Q: The target is a bacterial methylated-DNA--protein-cysteine methyltransferase.

Target sequence: MTVPNLFEQVYGLVRQVPSGRVVTYGQVAWALGRPRIARQVGWAMRACPNDVPWHRVVNGQGRLSTRPKIGNVNPQRMLLEAEGVHFELDGRIDLVVYGWDGWQQG

Starting nanobody: EVQLVESGGGLVQPGGSLTLSCAASGSTFIIVLMAWYRQAPGKKRELVAGIVNEGARKYMDSVKGRFTISRDNAKNSVYLQMNSLRAEDTAVYYCAATEGPSMDYDYWGQGTLVTVSS

Co-folded model of the target and the binder:
Amino acid sequence: MTVPNLFEQVYGLVRQVPSGRVVTYGQVAWALGRPRIARQVGWAMRACPNDVPWHRVVNGQGRLSTRPKIGNVNPQRMLLEAEGVHFELDGRIDLVVYGWDGWQQG
Amino acid sequence: EVQLVESGGGLVQPGGSLTLSCAASGSTFIIVLMAWYRQAPGKKRELVAGIVNEGARKYMDSVKGRFTISRDNAKNSVYLQMNSLRAEDTAVYYCAATEGPSMDYDYWGQGTLVTVSS
């Protein structure tokens, strides 16, 4: 039996994030006990399997790290809006309202 | 590599209807976004409508209520139903797609001409 590699561990955590909620790259890193790997979490999201809800991972400011695609459309934003996530006028997500903190506590 | 093939363009009278289709092939990953853009002579290419794999849609204001975007995920195909067409809708319409999750690459079709003229 092999220990899951870092990316597999990240995917396992991100699959648990419910629709309509977001987590930060740093939150995922902290949940793994490895607070300094937020960049590697970002790398994992870019390579994840189809069943991983990568769109629910945002930066510590509540902003999308993805840029608009095909002109002025951001697919991550469209996906989150379909789940009921509201974006402020400046493009930020209010992490107090939409942040999820469910991995470590009951 | 993703390839996009559009069809359905043509000449139509004002008030008429037309359906554009676009099929994507060659994708390795899920196609997250499929969209229609248009470009009229002398104008910048602009988004007409977009749809993500989970079904959420976005339209430019001038086409809301007249155009409907839909997609068939099993066929990797996107459709644009255009009703109540106006002369200002005359343009080359381009299918576009973004393959996820990296979203590093955007793909474009060759375009299909829609002419609205009496």
């Amino acid at each position: 039996m092999t220990v899951p590699n870092l990316f597999e561990q990240v995917y396992g955590l991100v699959r648990q994030v419910p629709s309509g909620r977001v987590v930060t790259y740093g939150q995922v890193a902290w949940a793994l006990g490895r607070p300094r790997i937020a960049r590697q979490v970002g790398w994992a999201m870019r390579a994840c399997p189809n069943d991983v809800p990568w769109h629910r991972v945002v930066n510590g400011q509540g902003r999308l790290s993805t840029r608009p695609k095909i002109g002025n459309v951001n697919p991550q934003r469209m996906l989150l809006e379909a789940e009921g996530v509201h974006f402020e006028l400046d493009g930020r997500i209010d992490l107090v309202v939409y942040g999820w903190d469910g991995w470590q506590q009951g | 590599e993703v390839q996009l093939v559009e069809s359905g363009g043509g000449l139509v009278q004002p008030g008429g209807s037309l359906t554009l289709s676009c099929a994507a092939s060659g994708s390795t990953f899920i196609i997250v976004l499929m969209a229609w853009y248009r470009q009229a002579p002398g104008k910048k290419r602009e988004l007409v409508a977009g749809i993500v794999n989970e079904g959420a849609r976005k339209y430019m204001d001038s086409v809301k209520g007249r155009f409907t975007i839909s997609r068939d995920n099993a066929k990797n195909s996107v459709y644009l139903q255009m009703n109540s067409l106006r002369a200002e809708d005359t343009a080359v319409y381009y299918c576009a797609a973004t393959e996820g999750p990296s979203m590093d690459y955007d793909y474009w079709g060759q375009g299909t001409l829609v002419t609205v003229s009496s």

A: All structures and mutation effects discussed here are inferred from computational predictions, with nothing measured.

Q: Numbering sequentially along each chain, what does asparagine in place of the binder's Ser102 do?

A: It is predicted to weaken binding. This CDR3 serine rests against the target's Arg46, whereas the asparagine variant has no reliable bound pose from which to read new contacts. The starting sequence remains the working design.

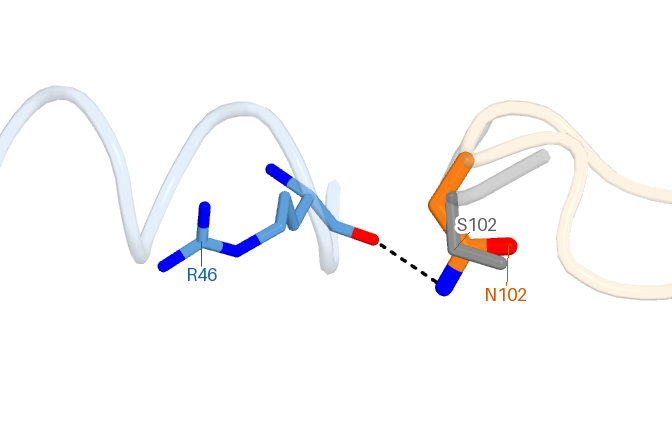
Asparagine in place of Ser102 with target Arg46, showing the old side chain in gray, the new in orange and the target in blue. Dashes in these pictures mark polar contacts in a single prediction; the discussion ignores those that don't recur across predictions.

Q: What about alanine in place of Gly50, in CDR2?

A: That is predicted to strengthen binding, and Ala50 joins the working design. Glycine only grazes the target's Met78, while alanine packs against both Val73 and Met78, so its methyl group probably fills a small hydrophobic gap. Elsewhere, binder Tyr37 gains a hydrogen bond to target Asn72, and binder Met103 gains packing against target Lys69.

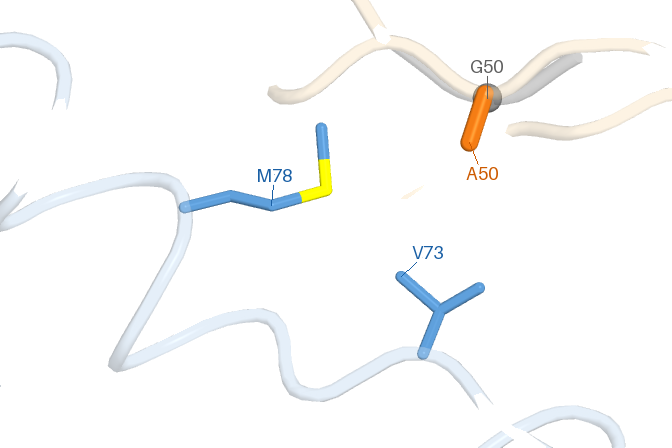
Alanine in place of Gly50, with target Val73 and Met78.

Q: How does glutamine in place of Val52 fare?

A: The variant is predicted to bind far worse. This CDR2 valine sits on a nonpolar helical patch of the target, formed by Pro75, Met78 and Leu79. With glutamine, the binder cannot be placed with confidence. A longer side chain ending in a polar amide plausibly suits neither the shape nor the chemistry of that patch.

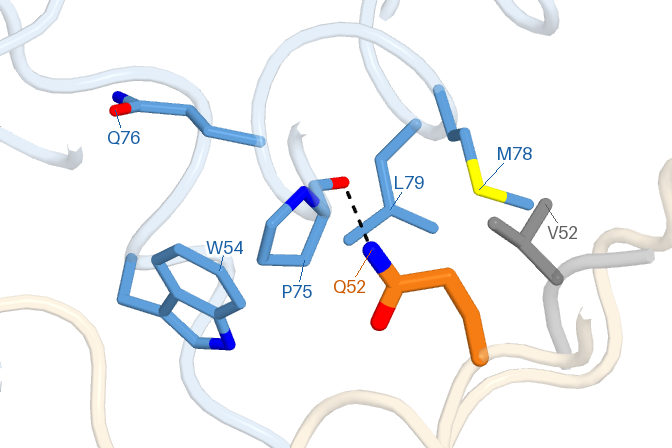
Glutamine in place of Val52, with target Trp54, Pro75, Gln76, Met78 and Leu79.

Q: And isoleucine in place of Val52?

A: It is predicted to diminish binding sharply, again leaving no dependable pose. Isoleucine keeps valine's hydrophobic, branched character and adds just one carbon. This suggests that the fit against target Pro75, Met78 and Leu79 depends closely on size, so Val52 stays.

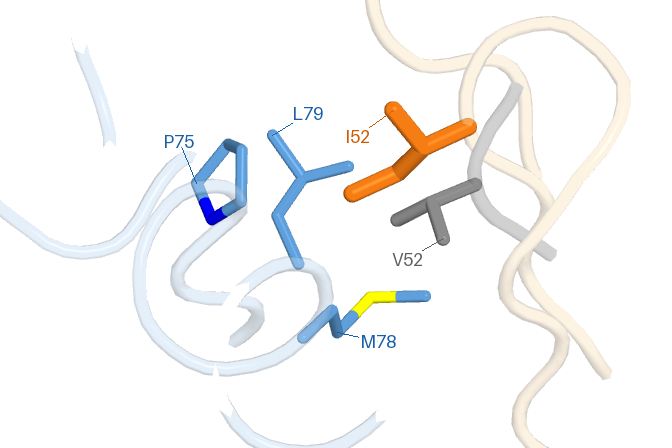
Isoleucine in place of Val52, with target Pro75, Met78 and Leu79.

Q: The next step puts arginine in place of Ser102. What happens?

A: The mutation is predicted to be neutral and is not carried forward. In the working design, serine shares a backbone-to-backbone hydrogen bond with target Arg46. Arginine only brushes that residue, and binder Pro101 loses its packing on target Ala47. Evidently a long side chain can be accommodated here, though it brings no apparent gain.

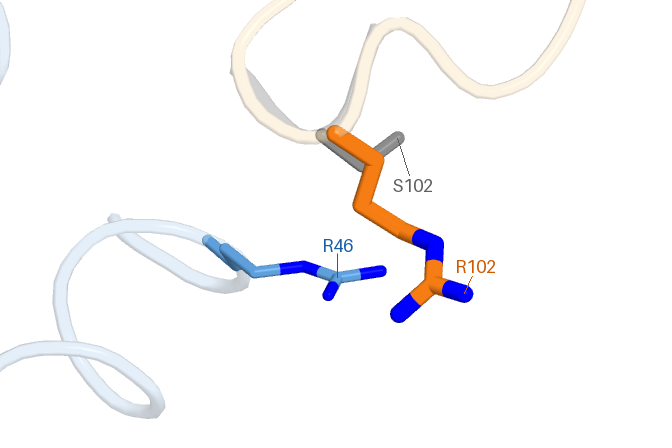
Arginine in place of Ser102, with target Arg46.

Q: What does valine in place of Asp106 do, further along CDR3?

A: Predicted binding is about the same, so aspartate stays. It forms a salt bridge with target Lys69, hydrogen bonds to the backbone of target Ile70 and packs against that residue. Valine keeps only the packing. The binder's Val32, Tyr37 and Ala96 also lose contacts with the target's Pro75, Asn72 and Ile70, respectively. Perhaps the aspartate's polar bonds only just repay the cost of taking its charge out of water.

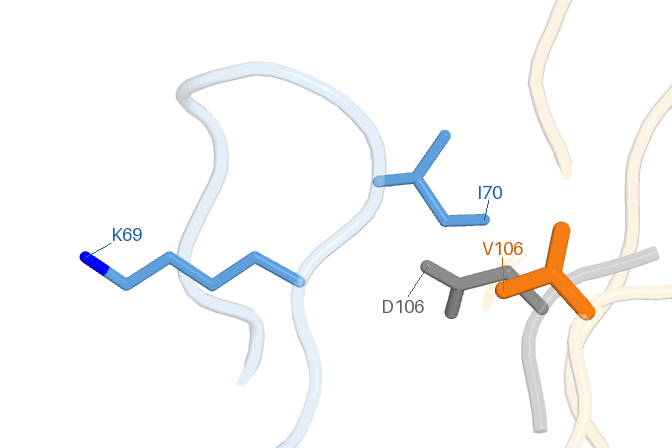
Valine in place of Asp106, with target Lys69 and Ile70.

Q: Back in CDR2, what about valine in place of Glu54?

A: It is predicted to boost binding greatly, and Val54 enters the working design. Both side chains lie against target Leu79, but valine offers that leucine a wholly nonpolar partner. In the starting design the glutamate also sits near target Glu83, so relief of charge repulsion may contribute. The gain comes even though binder Leu33 and Ala96 lose their packing on target Ile70, and binder Tyr37 its hydrogen bond to target Asn72.

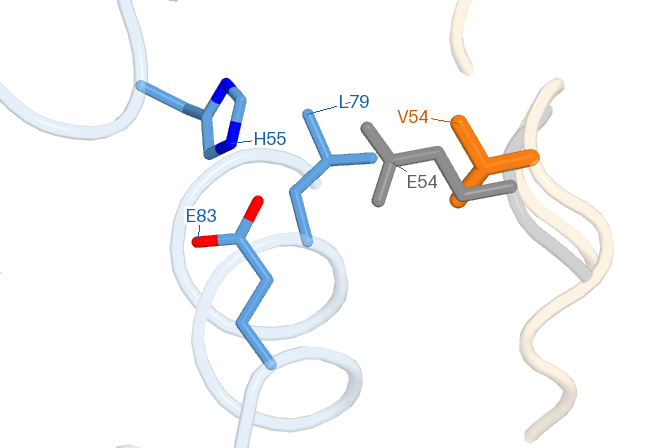
Valine in place of Glu54, with target His55, Leu79 and Glu83.

Q: What follows from tyrosine in place of Ile51, in the same loop?

A: It is predicted to be strongly deleterious. Isoleucine makes only glancing contact with target Met78, and tyrosine has no consistent partner on the target. Contacts shift elsewhere: binder Phe29 picks up target Arg46 and Ala47, and binder Ile30 picks up Cys48. Meanwhile, binder Pro101 loses target Ala47 and Cys48, and binder Met103 loses target Trp54. The bulky ring may disturb the nanobody's own packing and alter how its loops meet the target.

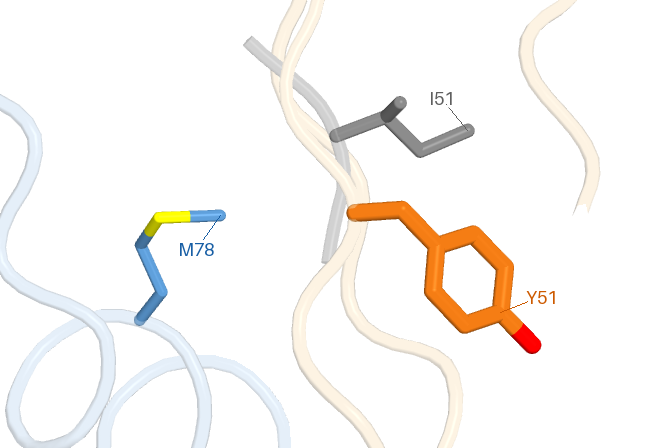
Tyrosine in place of Ile51, with target Met78.

Q: How about valine in place of Met103, in CDR3?

A: That is predicted to weaken binding. Methionine reaches the target's Trp54, Thr66 and Pro75, and its backbone hydrogen bonds to Lys69. Valine retains just a faint contact with Lys69, and binder Pro101 comes away from target Ala47. Valine is probably too short to fill the space that methionine occupies.

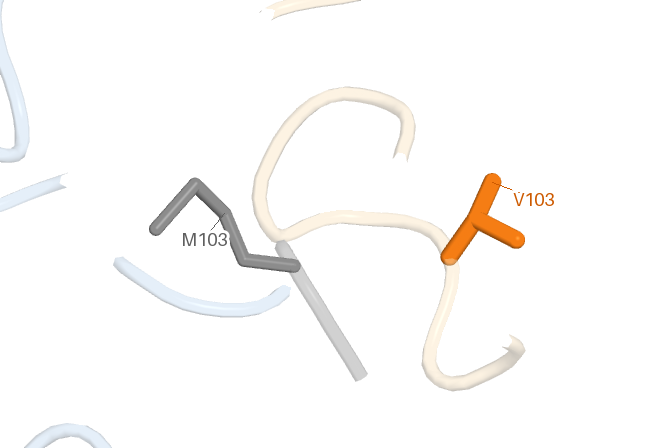
Valine in place of Met103, with the previous binder superimposed on the new pose.

Q: What is the effect of tryptophan in place of Val52?

A: The variant is predicted to bind much worse. Valine's packing on target Pro75, Met78 and Leu79 gives way to a complex too uncertain to interpret. Glutamine, isoleucine and tryptophan differ in chemistry but are all larger than valine, which points to limited room at this position.

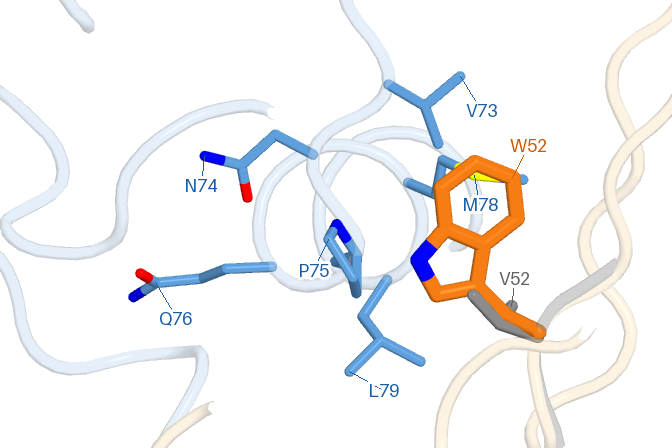
Tryptophan in place of Val52, superimposed on the earlier design's pose, with target residues including Pro75, Met78 and Leu79.

Q: And glutamate in place of Ser102?

A: It is predicted to diminish binding severely. Serine now touches target Arg46 only lightly, and although glutamate could in principle pair with that arginine, no trustworthy pose emerges. Size alone is an unlikely cause, since arginine is tolerated here. An extra negative charge close to the binder's own Asp104 might be unfavorable, but the contacts do not settle it.

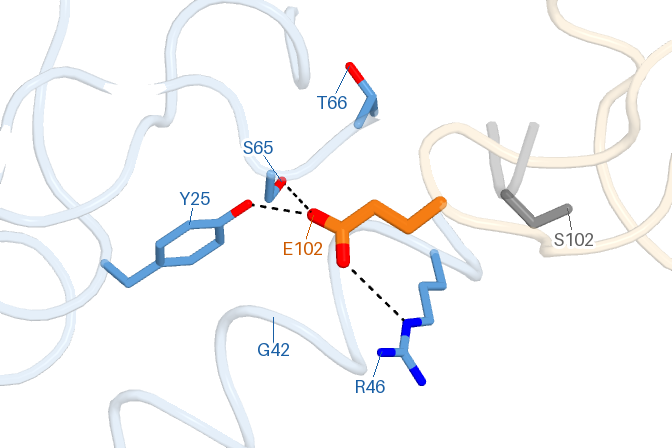
Glutamate in place of Ser102, with target Tyr25, Gly42, Arg46, Ser65 and Thr66.

Q: What does threonine in place of Val54 do?

A: It is predicted to weaken binding, so valine stays. Threonine has nearly the same shape and still packs on target Leu79. Binder Leu33 and Ala96 even regain target Ile70, and binder Ser102 regains its backbone hydrogen bond with target Arg46. Since both threonine and glutamate trail valine, the likely lesson is that the surface around Leu79 prefers a nonpolar neighbor.

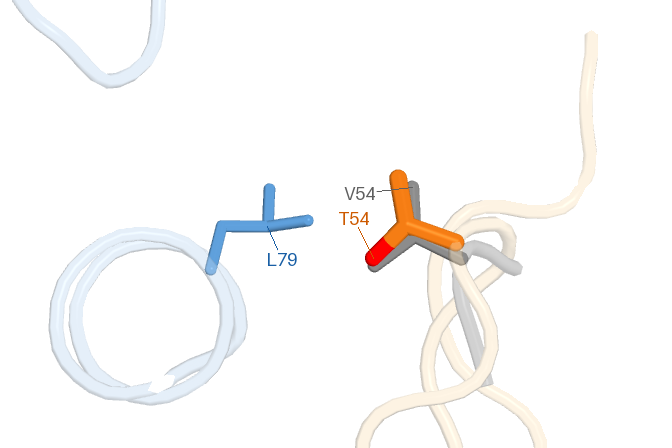
Threonine in place of Val54, with target Leu79.

Q: How does glycine in place of Ser102 turn out?

A: It is predicted to be highly deleterious. Serine's light contact with target Arg46 becomes a backbone hydrogen bond, binder Val32 gains packing on target Trp54, and binder Pro101 loses target Ala47. These changes do not explain so large an effect. One possibility is that glycine makes this stretch of CDR3 too flexible.

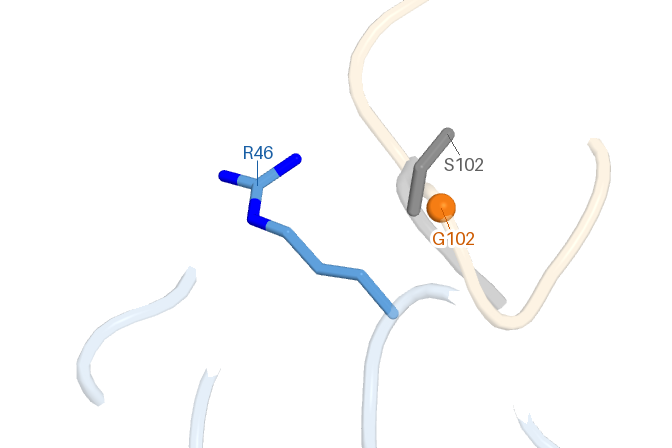
Glycine in place of Ser102, with target Arg46.

Q: The next step is leucine in place of Met103. What is the result?

A: The mutation is predicted to be beneficial, and Leu103 becomes part of the working design. Leucine keeps methionine's packing on target Trp54, Thr66 and Pro75, along with the backbone hydrogen bond to Lys69, so the contacts alone do not account for the gain. It may supply the reach that valine lacks while having less flexibility to give up than methionine.

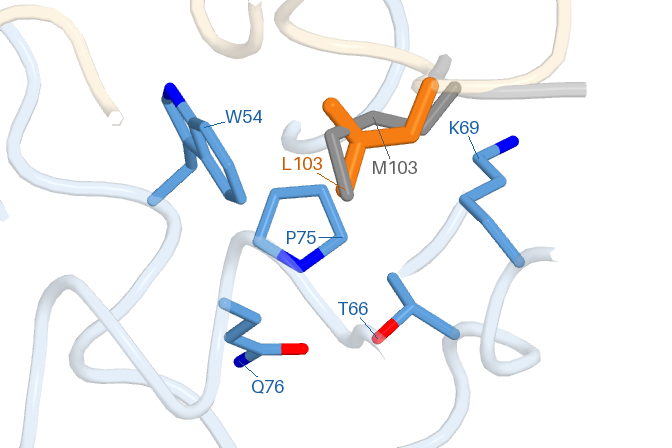
Leucine in place of Met103, with target Trp54, Thr66, Lys69, Pro75 and Gln76.

Q: What about aspartate in place of Pro101, also in CDR3?

A: It is predicted to weaken binding greatly. Proline nestles against the target's Arg46, Ala47, Cys48 and Trp54, while the aspartate variant has no convincing bound arrangement. The mutation trades a nonpolar ring for a charge and removes a restraint on the backbone, either of which could be responsible.

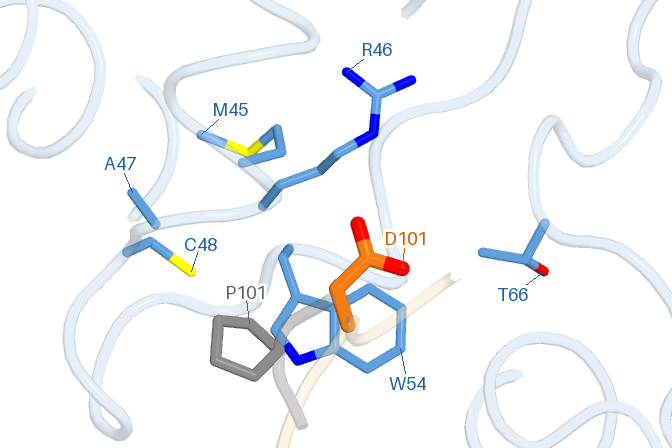
Aspartate in place of Pro101, with target residues including Arg46, Ala47, Cys48 and Trp54.

Q: And leucine in place of Ile51?

A: The variant is predicted to bind far worse. Isoleucine's marginal contact with target Met78 disappears, and binder Ala56 packs on that methionine instead, which is too little change to explain the outcome. Taken with the tyrosine result, it suggests that isoleucine's particular shape supports CDR2 from within the nanobody.

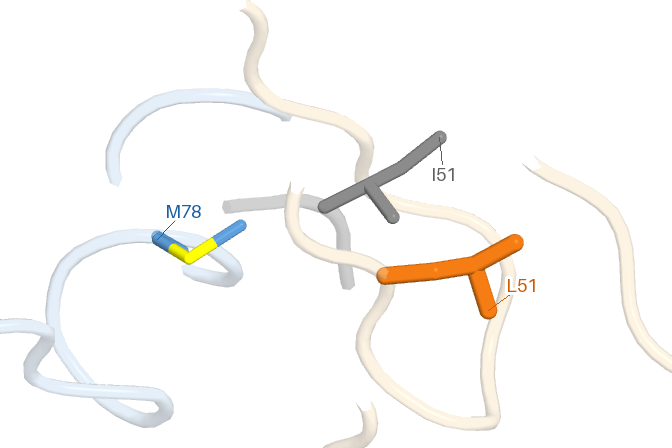
Leucine in place of Ile51, with target Met78.

Q: Which design ranks best overall?

A: The working design with alanine in place of Gly50, valine in place of Glu54 and leucine in place of Met103. It is predicted to bind far better than the start, and its interface is modelled with confidence.

Final sequence: EVQLVESGGGLVQPGGSLTLSCAASGSTFIIVLMAWYRQAPGKKRELVAAIVNVGARKYMDSVKGRFTISRDNAKNSVYLQMNSLRAEDTAVYYCAATEGPSLDYDYWGQGTLVTVSS

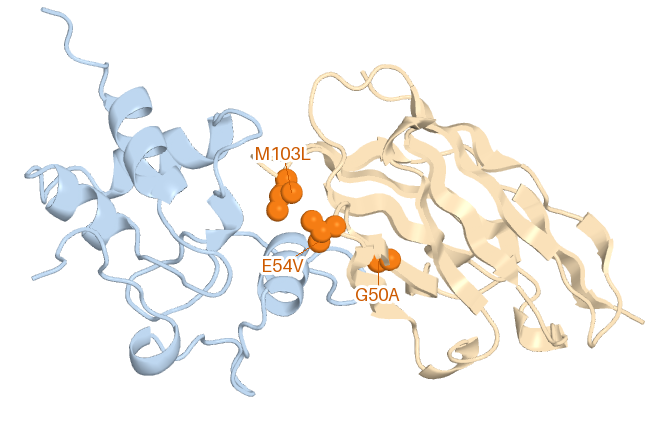
The whole final complex, with the target in pale blue, the binder in pale orange and binder Ala50, Val54 and Leu103 as orange spheres.

Q: What does this target want from a binder?

A: The predictions favor compact, nonpolar side chains in CDR2: Ala50 against target Val73, Val52 against Pro75, Met78 and Leu79, and Val54 against Leu79. In CDR3 they favor Pro101 against the target's Arg46, Ala47, Cys48 and Trp54, and leucine at 103 to reach Trp54, Thr66 and Pro75. Serine suits position 102 between them, with arginine tolerated.

Around this core, binder Asp104 and Asp106 form salt bridges with target Arg46 and Lys69, respectively, though the charge at 106 appears dispensable. Binder Tyr37 and Trp108 rest on target Ile70, and binder Leu33 and Leu47 on target Val73, but no mutation probes those four or Asp104.

On the binder, the predictions argue against enlarging Val52, putting a polar or acidic residue at 54, shortening 103 to valine, introducing aspartate at 101, or using asparagine, glutamate or glycine at 102. They also favor keeping Ile51, even though it scarcely meets the target.